# Antibody Fv design against a bacterial DUF1059 domain-containing protein

Target, the DUF1059 domain-containing protein: MTRKYIDCREYPSEMNCSVALSADSDEELLEAAVQHATTVHKHSDSPELRSQLKSLFHNGTPPAEAPRRG

Starting Fv, with heavy (H:) and light (L:) chains each numbered sequentially: VH: QVQLVQSGAEVKKPGSSVKVSCKASGGSLSNYYISWVRQAPGQGLEWMGGIISSYDFTNYAQKFQGRVTITADESTSTAYMELSSLRSEDTAVYYCARSRLGSGGSMPLVSPEFDIWGQGTTVTVSS VL: QSALTQPASVSASPGQSITISCTGTSSDVGSEFLYSWYQQHPGKAPKLLIFDNSKRPSGVSHRFSGSKSGNTASLTISGLQAEDEADYYCSSWARGFTFVFGTGTKVTVL

In silico complex, binder last:
């Protein structure tokens, strides 16, 4: 069991989204991220969206400070 | 259709840098993800990094972090890849390749496939 | 680091079918990712054959088909022809918003 997170601050958006999500399973994290992406960012749920979101997972918990790109 | 046209072959000494260009012809770089992929002689394809120029967003493979810089100039529809501290192992053909961005939504959605490739640029590193 | 393993070579006679496997070997490349396949002839840039595991771009022959089961993607070439002799690579997303290519497969038409 490996806790993972996804952090909107790492990826560009039109609204400077600062949400971060964490979970103990890939399945829980992916479903939460999809709900966020579709309801907040207005994407359609698709295999393309899901694949990209999973590629953005990190092990552990999100940092308190906003990450710098690069 | 968009074509990606790359700069010509380069011969470099170890320790120097190389900067390869990739011009989008028949289209523009806006709303595309441009990746750089290299292939050493007799070897497979290796992704180095990519850029979404309209968001000024770059990401690099861990192996190249710190040595590669990818930039773009939207006014000339040209992406660039600069690799520093060259070694003989960096001798390769360097390709640029495009992924499409999806429409809709408030963040870029990058298709993971590379549907258009540049012709390749041979970089030879020798003393 | 390559996380996608392919057989080094596959050969068959004209008219036969072959299947090339592409297997993810780490949690950083898994069942939720979409796979693509590329054909590369000597001295040429790669050409996209399959995307989204099984879709063909316009202009790619129906002899090429793709599928995925678990961590393994497969490319099938039916009705093998001489011009199919080339190198073939799979690719997918990997962790860290990166892409990874498979190790490559040389197809020989006997």
């Amino acid at each position: 069991m490996t806790r993972k997170y996804i952090d909107c601050r790492e990826y560009p958006s039109e609204m400077n989204c600062s949400v971060a999500l964490s979970a103990d399973s890939d399945e829980e994290l992916l479903e939460a991220a999809v709900q966020h992406a579709t309801t907040v960012h207005k994407h359609s749920d698709s295999p393309e969206l899901r694949s990209q979101l999973k590629s953005l997972f990190h092990n552990g918990t999100p940092p308190a400070e906003a990450p710098r790109r690069g | 259709q968009v074509q990606l046209v790359q700069s010509g072959a380069e011969v470099k000494k170890p320790g120097s840098s190389v900067k390869v260009s990739c011009k989008a012809s028949g289209g523009s770089l806006s709303n595309y993800y441009i990746s750089w992929v290299r292939q050493a002689p007799g070897q497979g394809l290796e992704w180095m990094g990519g850029i979404i120029s309209s968001y000024d967003f770059t990401n690099y493979a861990q192996k190249f972090q710190g040595r590669v810089t990818i930039t773009a100039d939207e006014s000339t529809s040209t992406a660039y890849m600069e690799l520093s501290s060259l070694r003989s192992e960096d001798t390769a053909v360097y390709y640029c390749a495009r992924s499409r961005l999806g429409s809709g939504g408030s963040m870029p959605l990058v298709s993971p496939e590379f549907d258009i490739w540049g012709q390749g640029t041979t970089v030879t590193v020798s003393s | 680091q390559s996380a996608l393993t392919q057989p080094a070579s596959v050969s068959a006679s004209p008219g036969q079918s072959i299947t090339i496997s592409c297997t993810g070997t780490s949690s950083d490349v898994g069942s939720e990712f979409l796979y693509s396949w590329y054909q590369q002839h000597p001295g040429k840039a790669p050409k996209l054959l399959i995307f989204d595991n099984s879709k063909r771009p316009s202009g790619v022959s129906h002899r090429f088909s793709g599928s995925k089961s678990g961590n393994t993607a497969s490319l099938t070439i039916s009705g093998l022809q001489a011009e199919d002799e080339a190198d073939y690579y799979c690719s997918s997303w990997a962790r860290g918003f990166t892409f990874v290519f498979g190790t490559g497969t040389k197809v020989t038409v006997l």

All structures and binding changes described here were computed, and none was observed in an experiment.

## CDR-H2 and the Pro12 loop

In round 1, aspartate in place of H:Tyr55 was predicted to be severely damaging. The tyrosine had rested against target Pro12, and the variant had no reliable pose. Aromatic rings stack well on proline, which a short, charged side chain probably could not imitate.

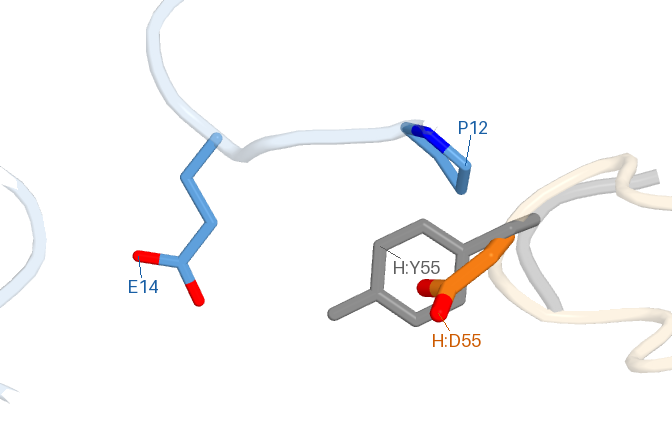
Aspartate (orange) in place of H:Tyr55 (gray), overlaid on the earlier pose, with target Pro12 and Glu14 (blue). In every panel, a dashed line is a polar contact in that particular model; the text goes by what most predictions agree on, which may be fewer bonds.

## The light chain along the Pro47–Leu56 helix

Round 2 put serine in place of L:Phe97 and was predicted to be highly damaging. This CDR-L3 ring had lain against target Tyr11, Gln52 and Leu56, while its backbone hydrogen-bonded to that of Ser55. The variant could not be placed confidently, plausibly because serine was too small and polar to cover that patch.

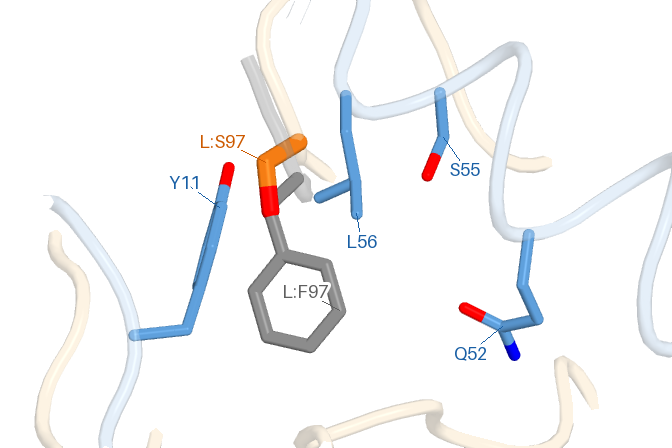
Serine in place of L:Phe97, with target Tyr11, Gln52, Ser55 and Leu56.

Glycine in place of L:Leu34, in round 3, was predicted to be damaging. The CDR-L1 leucine had touched target Pro47, Glu48 and Ser51, with a backbone hydrogen bond to Ser51. No dependable pose emerged with glycine, which offered no side chain for packing and may have loosened the loop.

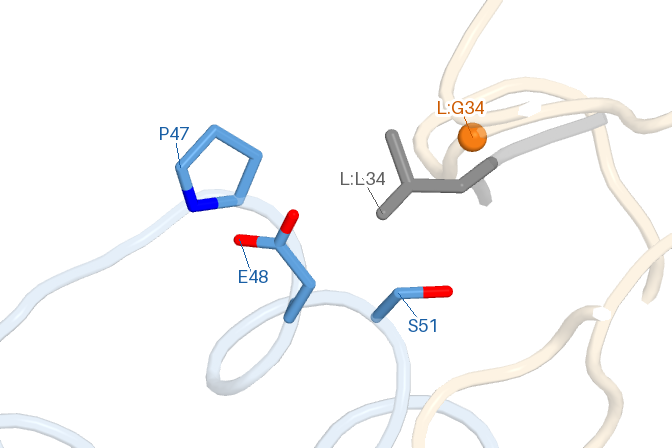
Glycine in place of L:Leu34, overlaid on the earlier pose, with target Pro47, Glu48 and Ser51.

For round 4, leucine in place of L:Ala94, the predicted effect was damaging. The alanine, in CDR-L3, had only grazed target Ser55. Extra bulk may have disturbed its neighbours in the loop, but the variant's pose was too uncertain to tell.

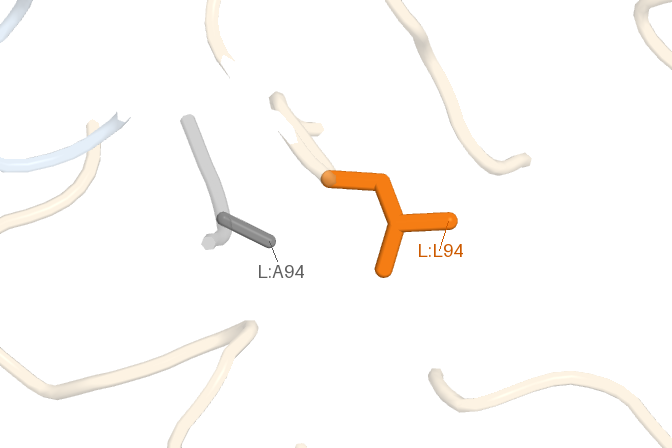
Leucine in place of L:Ala94.

Round 5 introduced asparagine in place of L:Asp52, which was predicted to be advantageous. The CDR-L2 aspartate had held its negative charge close to target Glu48, whereas asparagine hydrogen-bonded to that residue. A neutral amide of similar size apparently turned repulsion into attraction. This variant replaced the starting design as the running best.

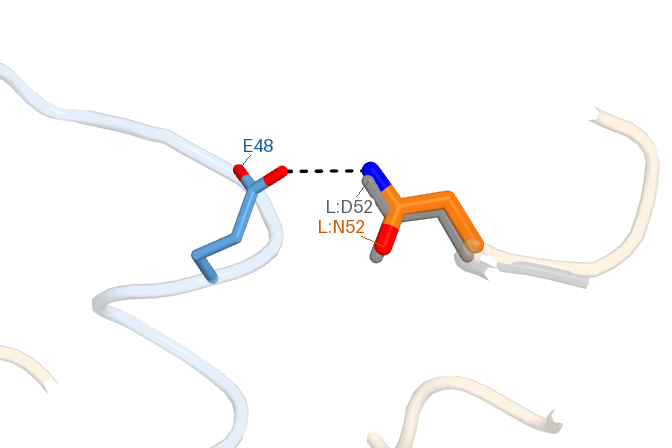
Asparagine in place of L:Asp52, with target Glu48.

In round 6, aspartate in place of L:Leu34 was predicted to be severely damaging. It hydrogen-bonded to target Ser51 but gave up the leucine's packing. The bond from L:Asn52 to target Glu48 also disappeared, and L:Phe33 and L:Trp93 no longer lay against Ser51. An acid near Glu48 probably added repulsion to the loss of nonpolar surface.

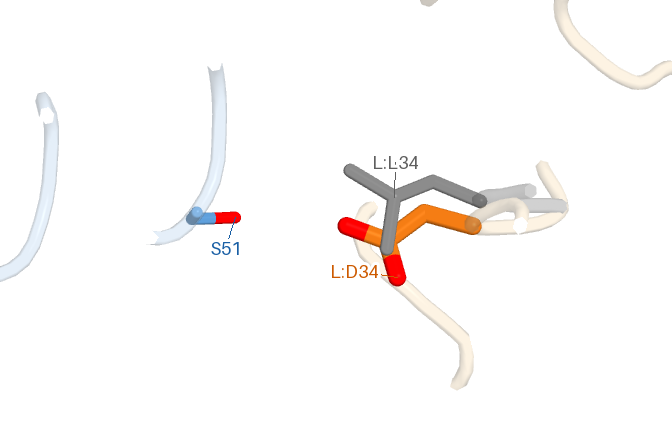
Aspartate in place of L:Leu34, with target Ser51 and the old binder overlaid on the new pose.

## CDR-H3 and the light-chain loops around the helix

Round 7 combined isoleucine in place of H:Leu109 with glutamine in place of L:Asp28, and the pair was predicted to be advantageous. In CDR-H3, isoleucine kept the leucine's contacts with target Glu48 and Leu49 and exchanged Gln52 for His43. Neither residue at L:28, in CDR-L1, touched the target steadily. Elsewhere, L:Trp93 gained a hydrogen bond to target Ser51, and the packing of H:Ser106 moved from target Glu14 and His41 to Met15. Both replacements entered the running best, and neither could be credited alone.

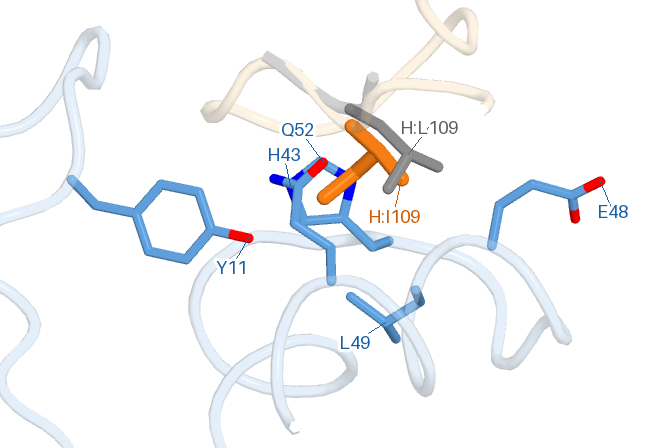
Isoleucine in place of H:Leu109, with target Tyr11, His43, Glu48, Leu49 and Gln52.

Arginine in place of L:Leu34 was predicted to be highly damaging in round 8. Although opposite in charge to target Glu48, it merely brushed Pro47 and Ser51, and L:Asn52 lost its bond to Glu48. Together with glycine and aspartate, this suggested that the site depended on a close nonpolar fit.

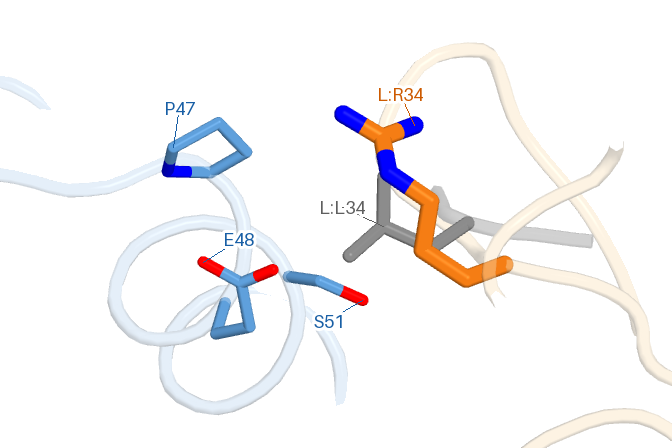
Arginine in place of L:Leu34, with target Pro47, Glu48 and Ser51.

Round 9 paired tryptophan in place of H:Pro108 with aspartate in place of L:Trp93, a combination predicted to be severely damaging. The proline had sat against target Pro12, with a backbone hydrogen bond to Gln52. L:Trp93 had covered target Ser51, Gln52 and Ser55 and hydrogen-bonded to Ser51. No reliable pose remained, and the cause could have been a distorted CDR-H3, the lost light-chain ring or both.

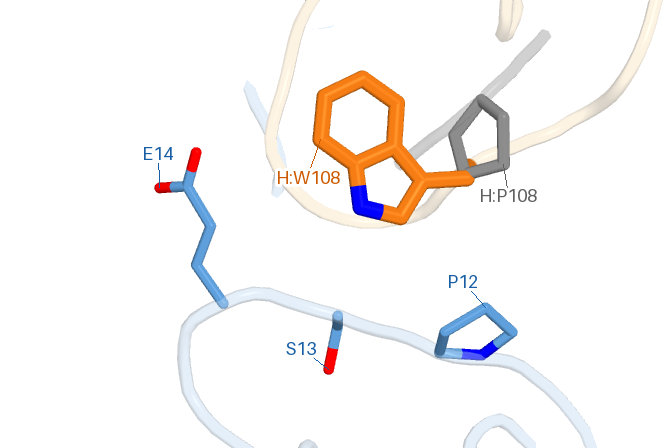
Tryptophan in place of H:Pro108, with target Pro12, Ser13 and Glu14.

Glutamine in place of L:Phe33, in round 10, was predicted to be advantageous. The phenylalanine had leaned on target Lys54 and Ser55, while its successor made no lasting contact. However, L:Gln28 now formed hydrogen bonds with both those target residues. Removing the ring may have let CDR-L1 settle differently against the end of the helix. The replacement joined the running best.

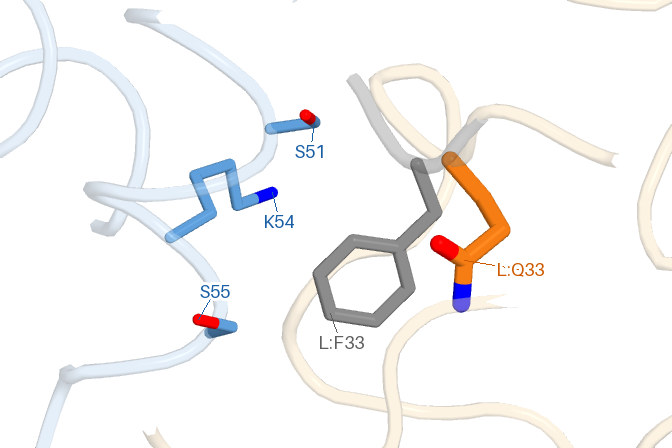
Glutamine in place of L:Phe33, with target Ser51, Lys54 and Ser55.

With lysine in place of H:Val110, round 11 was predicted to be highly damaging. The valine's backbone had hydrogen-bonded to target Gln52, but lysine held no stable contact. The pose shifted, and H:Ser106 lost its backbone bonds to target Glu14 and His41. The long, charged side chain probably unsettled CDR-H3.

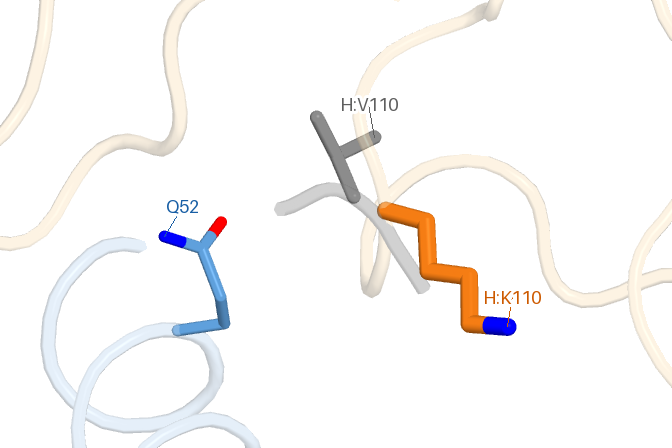
Lysine in place of H:Val110, with target Gln52.

In round 12, glycine in place of L:Ala94 was predicted to be tolerated, with little change, and the running best kept alanine. Both residues only skimmed target Ser55. Given the earlier leucine result, small size seemed to matter more here than the methyl group itself.

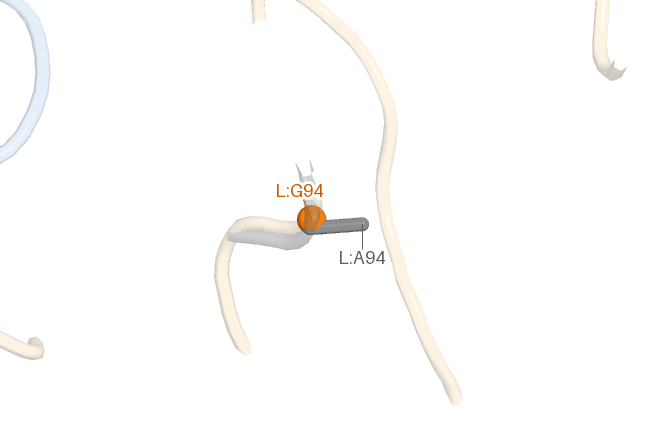
Glycine in place of L:Ala94.

## CDR-H3 near His41, His43 and Gln52

Round 13, lysine in place of H:Ser103, was predicted to be neutral and was not carried forward. Neither residue engaged the target consistently, so the added length and charge were presumably accommodated in solvent.

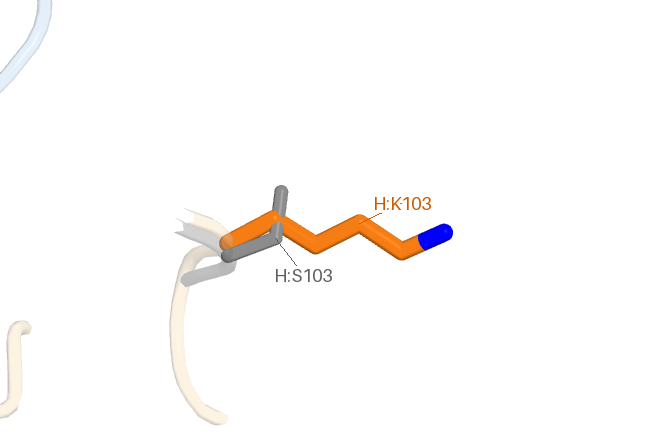
Lysine in place of H:Ser103.

Phenylalanine in place of H:Ile109 was predicted to be damaging in round 14. The ring still met target His43 and Leu49 and reached Leu53, but it lost Glu48, and the backbone of L:Gln28 lost its bond to target Lys54. The larger side chain may have fitted only at the expense of contacts elsewhere.

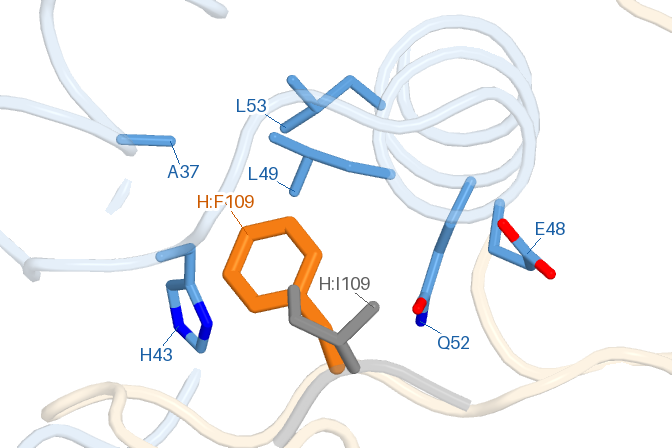
Phenylalanine in place of H:Ile109, with target Ala37, His43, Glu48, Leu49, Gln52 and Leu53.

In round 15, the predicted effect of leucine in place of H:Val110 was severely damaging. The backbone bond to target Gln52 survived, although L:Gln28 lost hydrogen bonds to target Lys54 and H:Tyr55 parted from target Ser13. The local contacts did not explain so large an effect. As lysine also fared badly, the loop may have depended on valine's compact, beta-branched shape.

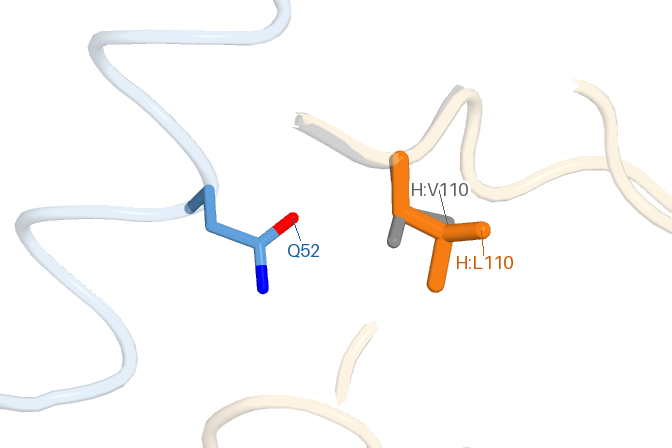
Leucine in place of H:Val110, with target Gln52.

Round 16 put phenylalanine in place of H:Gly104 and was predicted to be damaging. Glycine had lightly touched target His43, whereas the ring found no steady partner. H:Ser103 gained a hydrogen bond to His43, while H:Ser106 lost its backbone pairing with target His41 and bonded to Ser13. Glycine may have allowed a turn that phenylalanine could not easily adopt.

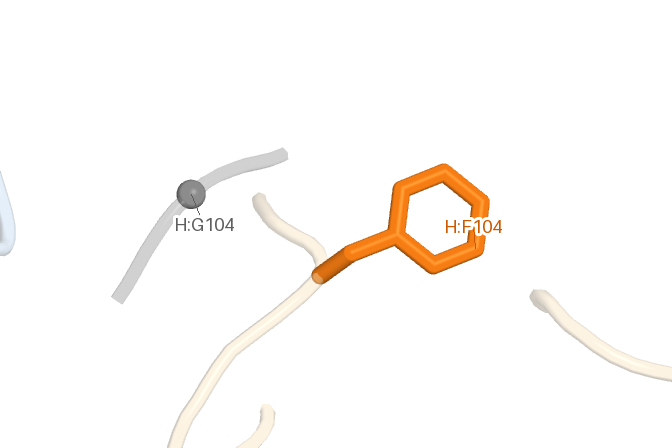
Phenylalanine in place of H:Gly104, with the old binder overlaid on the new pose.

Valine in place of H:Ile109, in round 17, was predicted to be tolerated, with no clear gain or loss. It met the same target residues, His43, Glu48 and Leu49, suggesting that a smaller beta-branched side chain sufficed. Isoleucine stayed in the running best.

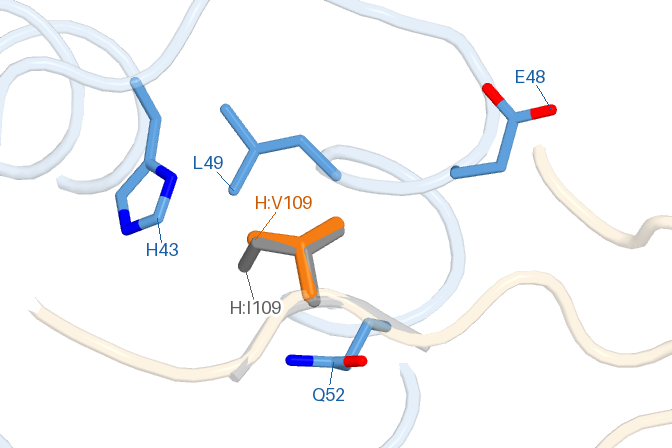
Valine in place of H:Ile109, with target His43, Glu48, Leu49 and Gln52.

## The whole interface

The overall best design came from round 10 and carried H:Ile109, L:Gln28, L:Gln33 and L:Asn52. Together, these replacements were predicted to be strongly advantageous over the start, and the interface was modelled with confidence.

Final sequence: VH: QVQLVQSGAEVKKPGSSVKVSCKASGGSLSNYYISWVRQAPGQGLEWMGGIISSYDFTNYAQKFQGRVTITADESTSTAYMELSSLRSEDTAVYYCARSRLGSGGSMPIVSPEFDIWGQGTTVTVSS VL: QSALTQPASVSASPGQSITISCTGTSSQVGSEQLYSWYQQHPGKAPKLLIFNNSKRPSGVSHRFSGSKSGNTASLTISGLQAEDEADYYCSSWARGFTFVFGTGTKVTVL

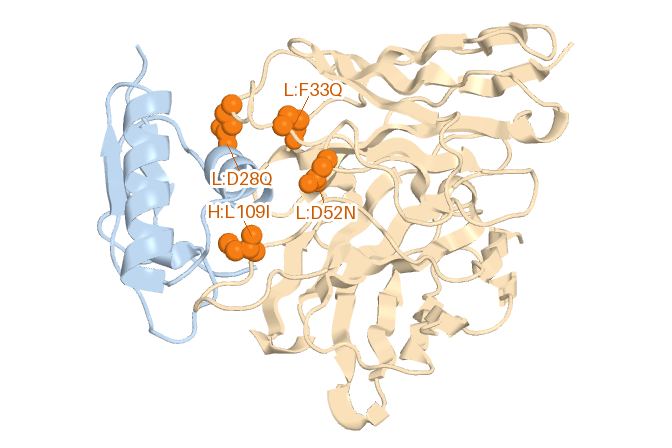
The final complex, with the target pale blue, the binder pale orange and side chains that differ from the start as orange spheres.

The predictions favored aromatic residues at H:55, against target Pro12, and at L:97, against target Tyr11 and Leu56. Along the target helix, they favored nonpolar leucine at L:34 and a neutral hydrogen-bond donor at L:52, facing Glu48. L:Trp93 also covered this helix, though it was never replaced alone. Glutamine was preferred to phenylalanine at L:33, in a design where L:Gln28 could bond to target Lys54 and Ser55.

In CDR-H3, H:Ser106, H:Met107 and H:Pro108 held the target loops around Pro12 and His41. Beside them, the predictions favored glycine at H:104, isoleucine or valine at H:109 and valine at H:110. They argued against acids near target Glu48, either charge at L:34, small polar substitutes for H:Tyr55 or L:Phe97, and added bulk at L:94, H:104, H:109 or H:110.